Reshaping a minibinder against HypC

The binder covers a surface of HypC, a hydrogenase maturation factor from Pseudomonadota, made of the protein's N-terminal segment, several strands with their adjoining loops, and one face of a helix near the C-terminus.

The target sequence is: MCLGIPGRIIRITDAARKLAMVDVSGVQREVNVACVVEDARPVEDCVGHWVLVHVGFAMSRIDEDEAAATLRVLNELGEVQQELAAMAGTA

The starting design, a three-helix minibinder of 66 residues, is: SSLDEQLLSRIRKIYVDMKRVYEVQKGEESEDRREFKRDFEILGKEYEKVKDDREKLLRLARKYLQ

Computed backbone of the complex, before any changes:
Amino acid sequence: MCLGIPGRIIRITDAARKLAMVDVSGVQREVNVACVVEDARPVEDCVGHWVLVHVGFAMSRIDEDEAAATLRVLNELGEVQQELAAMAGTA
Amino acid sequence: SSLDEQLLSRIRKIYVDMKRVYEVQKGEESEDRREFKRDFEILGKEYEKVKDDREKLLRLARKYLQ
């Protein structure tokens, strides 16, 4: 179980349900972004933001430096490739 | 060490983030929502047992973040 993988929000797929396509190290998947958008702002404002993702949920916004540091740690441990393979293989 | 501090920082952040998502999630049941809930319930039980013990918390972080 790998908790909290950085990804970048690429585009909104369903504004009413707050779903977005997120790129996680080259693998794109639809993710619920409700917890990382402001209720009073258009959901499109989150496009381009970095987020931590677990399962199908964006959990928090992070900046680019934090995303890079997290990915370096995860890559050193081999976890990013295992998780991306699991995400792709179960489809 | 620097890696140990990063792992401790990550596991604390992950717990807080997952708790927030778990507590505010409403709507239709889905496989992703069920899986997230299971993961948080497992993590939360373990985290609460060890959060005040640096070495035990580091061991938990290595289990879930490696």

The binder's first helix runs from target Val73, past Leu3, to Met59 and Phe57. Its second helix lies over target His54 through Phe57, and the end of its third reaches the target's N-terminus. All structures and binding effects here come from computer modelling, not from measurement. Each variant is built on the parent, meaning the best design so far, and its swaps carry forward only if it becomes the new parent.

1. Met18, in the binder's first helix, rests against target Leu3 and Met59. What does p.Met18Tyr do? Predicted affinity decreases sharply, and the starting design remains the parent. Tyr18 keeps both contacts and adds a hydrogen bond to target His54, but binder Asp39 stops packing against that histidine and binder Lys13 leaves target Leu52. The rigid ring probably crowds a site that flexible methionine fits.

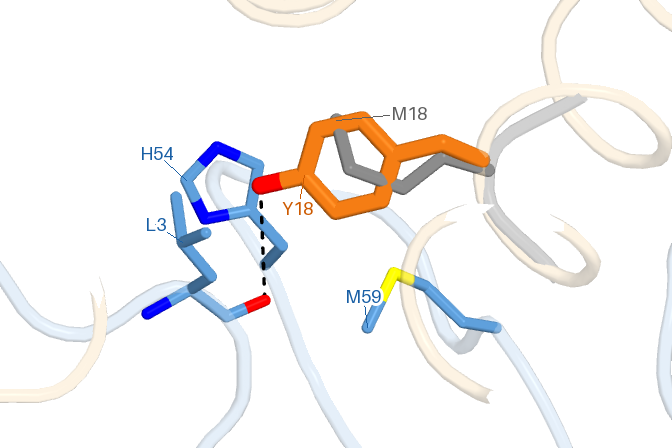
The p.Met18Tyr swap, with the old side chain in gray, the new one in orange, and target Leu3, His54 and Met59 in blue. Dashes in these pictures mark polar contacts in a single prediction; the text counts only contacts that most of the models share.

2. Binder Gln25 in the first helix and Arg33 in the second both touch target Phe57. How do p.Gln25Phe and p.Arg33Phe fare together? The modelled interaction gets stronger, and this variant becomes the parent. Both rings meet Phe57, Phe25 also reaches target Asn32 and Cys35, and binder Val24 and Asp32 gain contacts with Cys35 and Phe57, respectively. Fuller cover of this largely nonpolar patch may explain the gain, though neither swap is tested alone.

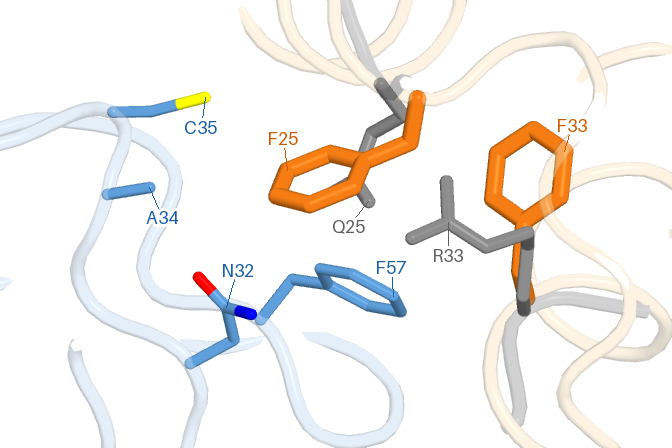
The p.Gln25Phe and p.Arg33Phe swaps beside target Asn32, Ala34, Cys35 and Phe57.

3. In the parent, Tyr64 of the third helix leans on target Leu3. What follows from p.Tyr64Trp? The swap is predicted to boost binding and is carried forward. Trp64 touches target Met1 as well as Leu3, while binder Arg10 gains target Thr70 and binder Leu43 slips away from Leu3. A ring without tyrosine's hydroxyl may better suit the hydrophobic side chains of the target's N-terminus.

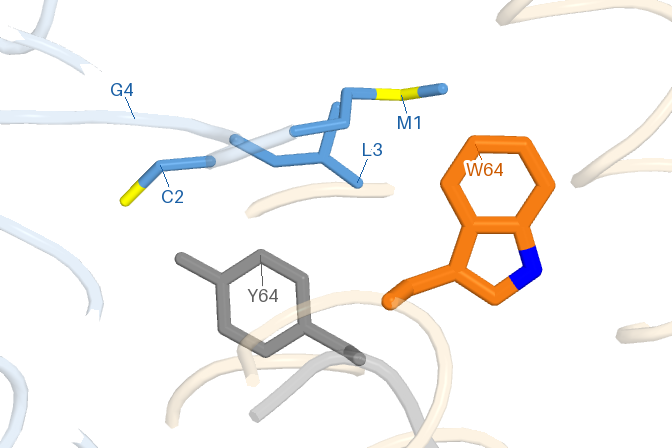
The p.Tyr64Trp swap near target Met1, Cys2, Leu3 and Gly4.

4. Along the binder's first helix, Ile14 contacts target Leu3 and Val24 contacts target Cys35. What comes of p.Ile14Ser with p.Val24Leu? Predicted affinity is about the same, so the parent stays. Ser14 still meets Leu3 and Leu24 extends to target Ala34, while binder Arg10 loses its hydrogen bond to target Gly4. Both positions may be tolerant, or a loss at one may offset a gain at the other.

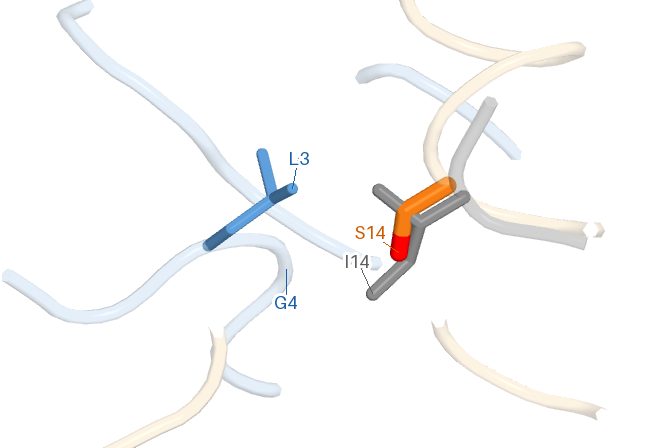
The p.Ile14Ser swap with target Leu3 and Gly4.

5. The binder's last residue, Gln66, only grazes target Met1 and Leu77. What is the effect of p.Gln66His? The modelled interaction is essentially unchanged, and the swap is dropped. His66 lies against target Leu77 and Gln81 and forms a hydrogen bond between its backbone and that of Met1. The contacts do not explain why these additions bring no benefit.

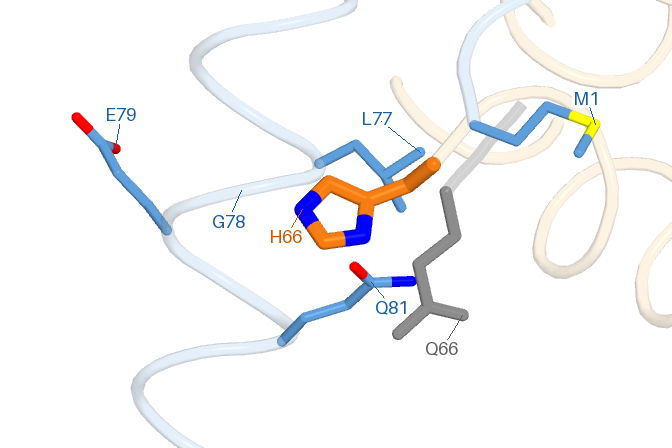
The p.Gln66His swap near target Met1, Leu77 and Gln81.

6. Binder Asp17, in the first helix, touches target Met59 and hydrogen-bonds to Ser60, while binder Phe25 covers target Asn32, Cys35 and Phe57. What happens with p.Asp17Ser and p.Phe25Lys? The modelled interaction gets much weaker, and neither swap is kept. Ser17 preserves the aspartate's contacts, but Lys25 retains only Phe57. A charge beside the nonpolar patch could be costly, as could losing the charge at position 17; this variant cannot separate the two.

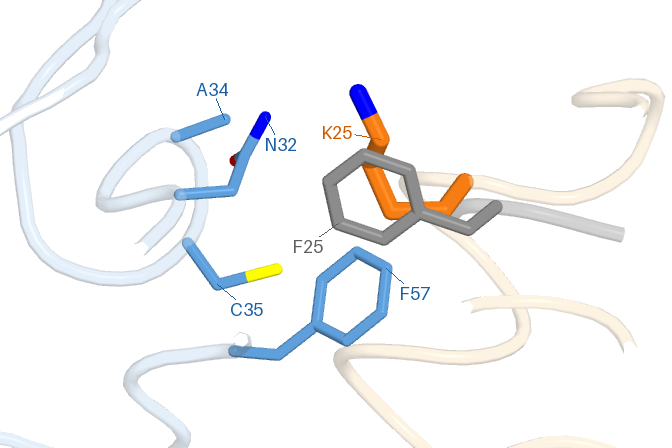
The p.Phe25Lys swap beside target Asn32, Ala34, Cys35 and Phe57.

7. Binder Trp64 sits against target Met1 and Leu3. How does p.Trp64Phe compare? Predicted affinity holds about level, and the parent keeps tryptophan. Phe64 reaches the same target residues, which suggests that an aromatic face over Met1 and Leu3 matters more than the size of the ring.

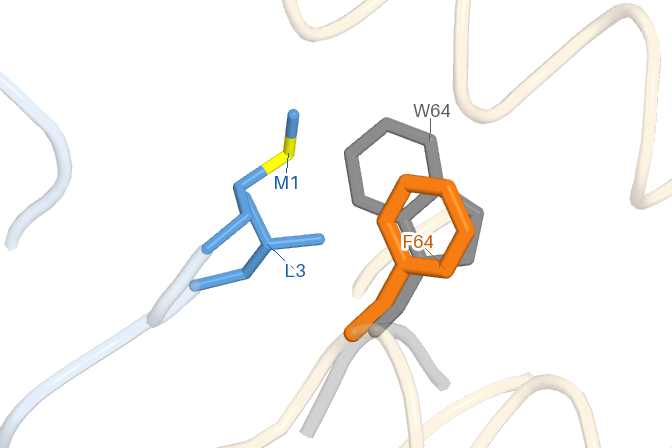
The p.Trp64Phe swap with target Met1 and Leu3.

8. Binder Phe33 contacts target Phe57, whereas Leu60 in the binder's third helix has no lasting contact with HypC. What do p.Phe33Ala and p.Leu60Val do? Predicted binding hardly changes, and the parent stands. Ala33 only brushes Phe57, and Val60 stays off the target. The ring at position 33 thus seems dispensable, hinting that position 25 mattered more in variant 2.

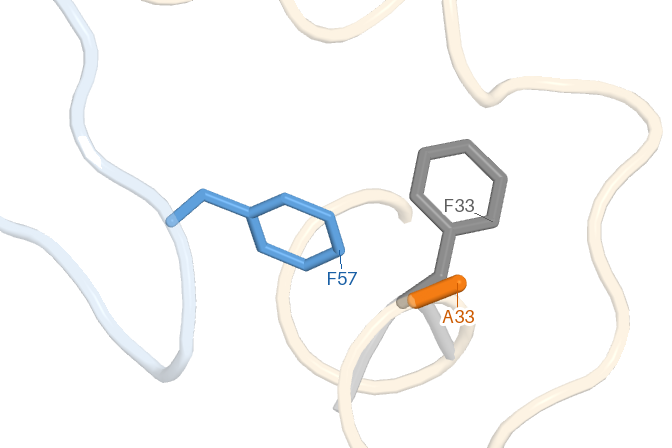
The p.Phe33Ala swap next to target Phe57.

9. Binder Arg20, in the first helix, skims target Met59 and Ser60, and binder Glu35, in the second, touches target Val55. Where do p.Arg20Lys and p.Glu35Arg lead? The modelled interaction is about as strong as before, so neither is adopted. Lys20 has no persistent target contact, and Arg35 still meets Val55 despite the reversed charge. That contact probably depends on the carbon stem that both side chains offer.

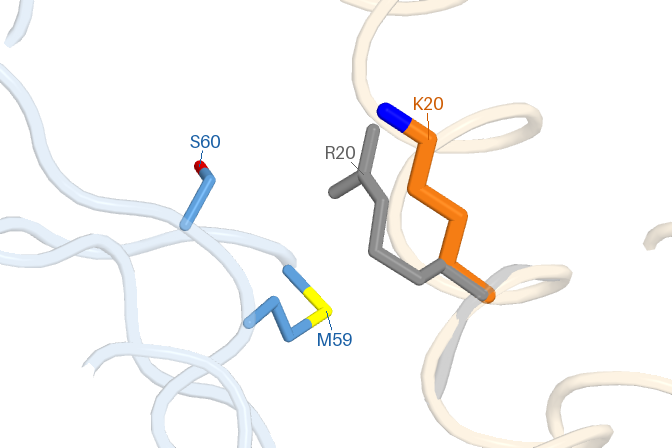
The p.Arg20Lys swap near target Met59 and Ser60.

10. Arg10, in the binder's first helix, hydrogen-bonds to the backbone of target Leu3 and Gly4 and touches Thr70 and Leu74; binder Ile14 also meets Leu3. What results from p.Arg10Gln and p.Ile14Leu? Predicted affinity stays roughly the same, and the parent is retained. Gln10 makes only glancing contacts, while Leu14 touches both Leu3 and Gly4. The arginine's hydrogen bonds may be worth little overall, or Leu14 may compensate.

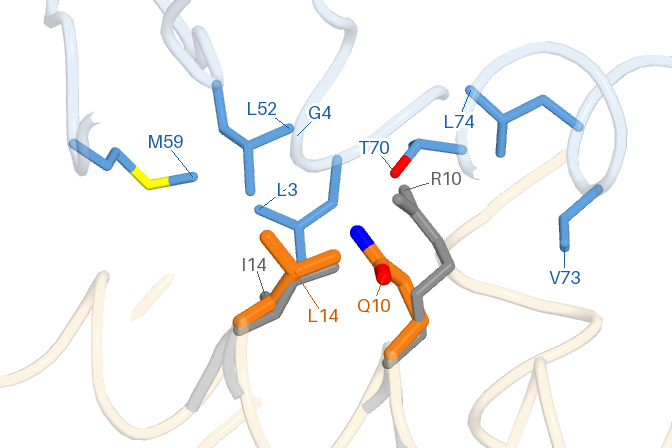
The p.Arg10Gln and p.Ile14Leu swaps among target Leu3, Gly4, Leu52, Thr70 and Leu74.

11. Binder Gln6, early in the first helix, lies on target Val73, and binder Lys63, in the third, has no stable target contact. How do p.Gln6Arg and p.Lys63Glu perform? They leave predicted binding about where it is and are not kept. Arg6 holds on to Val73 and forms a salt bridge with target Glu76, but also approaches target Arg72; Glu63 just grazes target Met1. Attraction and repulsion around Arg6 may cancel.

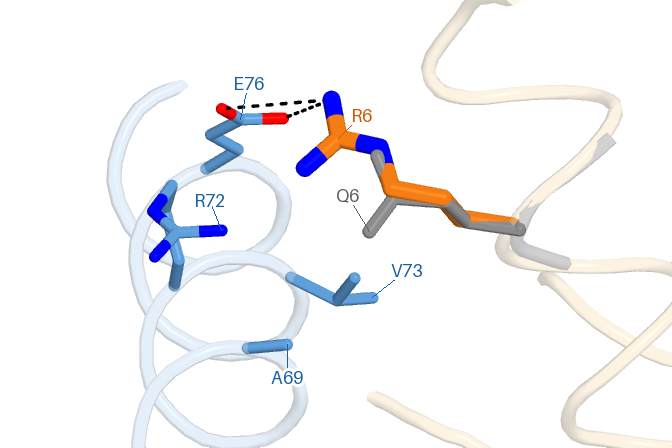
The p.Gln6Arg swap beside target Ala69, Arg72, Val73 and Glu76.

12. The binder's own Leu3 lightly touches target Val73 and Glu76, and its second-helix Phe36 nestles against target His54, Phe57 and Met59. What about p.Leu3Thr with p.Phe36Leu? The pair is predicted to diminish binding and is discarded. Thr3 makes no lasting contact, and Leu36 no longer reaches Met59. Reduced hydrophobic packing is the likely cause, at either site or both.

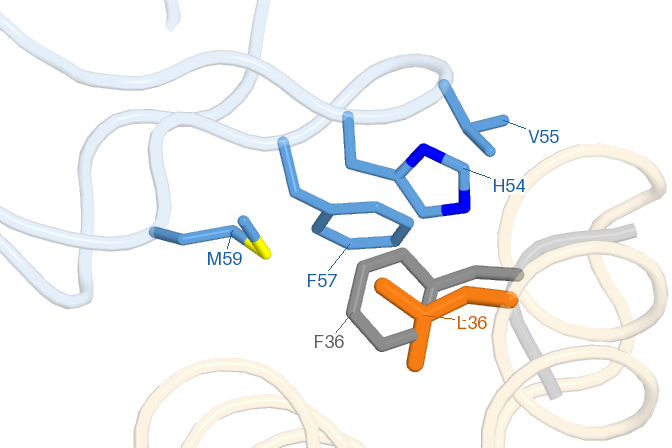
The p.Phe36Leu swap with target His54, Val55, Phe57 and Met59.

13. Binder Lys13, in the first helix, lies along target Leu52 and hydrogen-bonds to Ser60, while binder Leu65, in the third, brushes target Leu3, Leu74 and Leu77. What do p.Lys13Asp and p.Leu65Lys bring? Predicted affinity decreases, leaving the parent in place. Asp13 loses both contacts, and Lys65 settles against Leu77. Aspartate is probably too short to stand in for lysine, though a new charge near the target's leucines may also hurt.

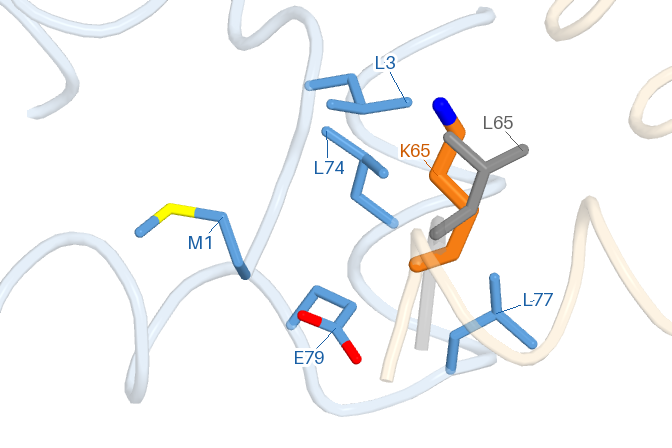
The p.Leu65Lys swap near target Leu3, Leu74 and Leu77.

14. Binder Arg10 bonds to the backbone of target Leu3 and Gly4 and contacts Thr70 and Leu74, while binder Leu43, in the second helix, scarcely reaches Leu3. How do p.Arg10Leu and p.Leu43Phe fare? Predicted affinity increases, making this the new parent. Leu10 gives up the hydrogen bonds but keeps Thr70 and Leu74, and Phe43 packs against target Leu3. Binder Leu7, Ile14 and Arg62 also gain target Val73, Gly4 and Leu77, respectively. Better nonpolar packing plausibly outweighs the lost bonds, although the credit belongs to the pair.

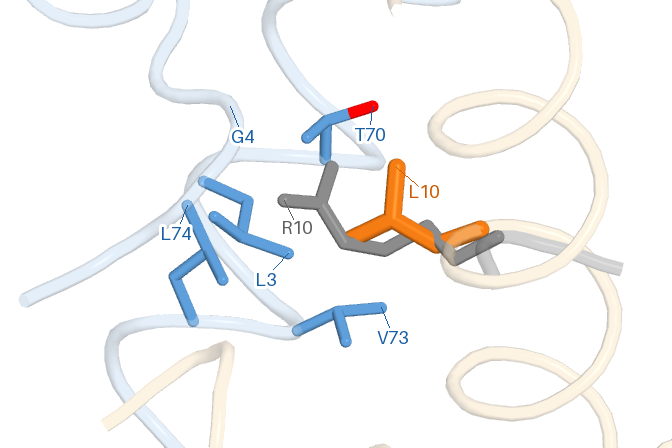
The p.Arg10Leu swap among target Leu3, Gly4, Thr70, Val73 and Leu74.

15. Binder Phe25 spans target Asn32, Cys35 and Phe57, and binder Phe43 meets target Leu3. What is the result of p.Phe25Ile and p.Phe43Trp? The modelled interaction gets weaker, so both phenylalanines stay. Ile25 loses steady contact with the target, while Trp43 remains on Leu3. The hydrogen bond from binder Lys13 to target Ser60 disappears, as does the salt bridge from binder Asp32 to target Arg29. Branched isoleucine may fit poorly, or bulky tryptophan may shift the binder.

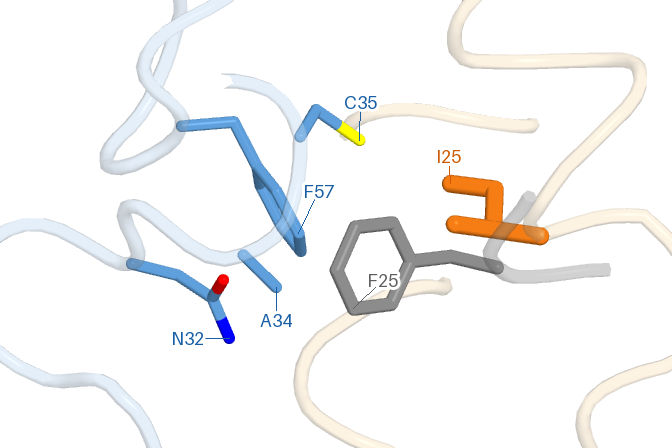
The p.Phe25Ile swap beside target Asn32, Ala34, Cys35 and Phe57.

16. With binder Ile14 on target Leu3 and Gly4, and binder Phe25 on target Asn32, Cys35 and Phe57, what do p.Ile14Leu and p.Phe25Leu do? Predicted affinity is little changed, and the parent remains. Leu14 keeps the same partners, and Leu25 retains Cys35 and Phe57. Leucine appears to supply enough nonpolar surface at both sites.

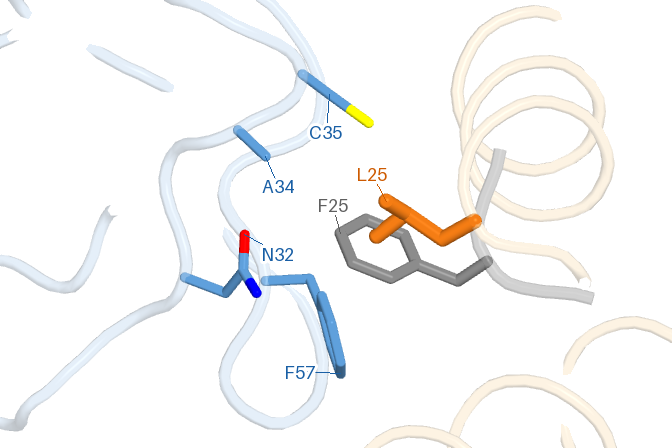
The p.Phe25Leu swap beside target Asn32, Ala34, Cys35 and Phe57.

17. Binder Asp32, in the second helix, pairs with target Arg29 and rests on Val55, Gly56 and Phe57, while binder Phe25 covers target Asn32, Cys35 and Phe57. What follows from p.Phe25Asn and p.Asp32Thr? The modelled interaction stays about the same, and the swaps are not carried forward. Asn25 only skims its patch, and Thr32 keeps the packing without the salt bridge. The contacts do not explain this tolerance, which cautions against calling a ring at position 25 essential.

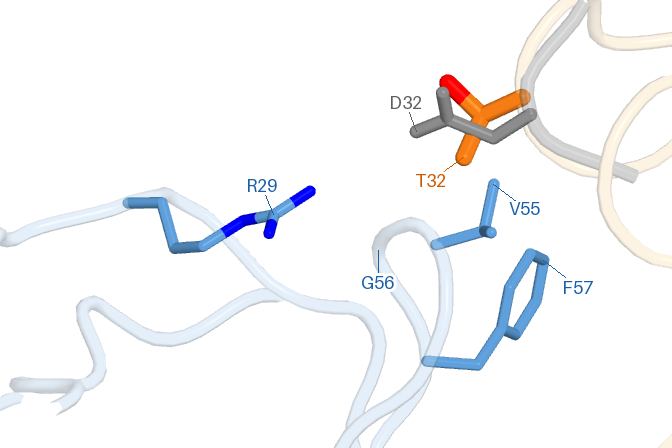
The p.Asp32Thr swap with target Arg29, Val55, Gly56 and Phe57.

The best design overall is variant 14, which carries p.Arg10Leu, p.Gln25Phe, p.Arg33Phe, p.Leu43Phe and p.Tyr64Trp. Its predicted binding is far stronger than that of the starting design, and its interface is modelled with confidence.

Its sequence is: SSLDEQLLSLIRKIYVDMKRVYEVFKGEESEDFREFKRDFEIFGKEYEKVKDDREKLLRLARKWLQ

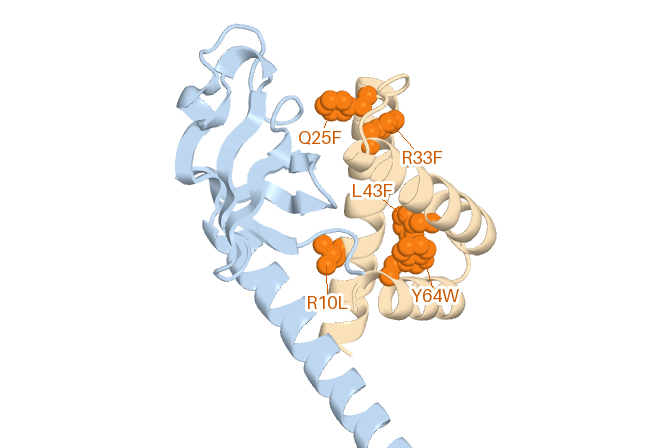
The whole final complex, with the target in pale blue, the binder in pale orange, and side chains that differ from the start as orange spheres.

The predictions favor hydrophobic cover for the target's N-terminus and the neighbouring helix. That means tryptophan or phenylalanine at binder position 64, and the pairing of binder Phe43 on target Leu3 with binder Leu10 on target Thr70 and Leu74. In the centre, they favor flexible methionine at binder position 18, against target Leu3 and Met59. Paired swaps also support keeping binder Phe36, which reaches Met59, and binder Lys13 and Asp17, which bond to target Ser60. Over target Cys35 and Phe57, phenylalanine or leucine serves at binder position 25, although asparagine is tolerated alongside binder Thr32.

The clearest thing to avoid, in the models, is tyrosine at binder position 18. Lysine or isoleucine at 25, aspartate at 13, leucine at 36, tryptophan at 43 and lysine at 65 are also suspect, though each shares the blame with another swap. Binder positions 6, 14, 20, 24, 33, 35 and 66 accept the substitutions tried with little predicted effect. Added hydrogen bonds and salt bridges bring no reliable gain, and on this surface the predictions chiefly favor nonpolar side chains that fit without crowding.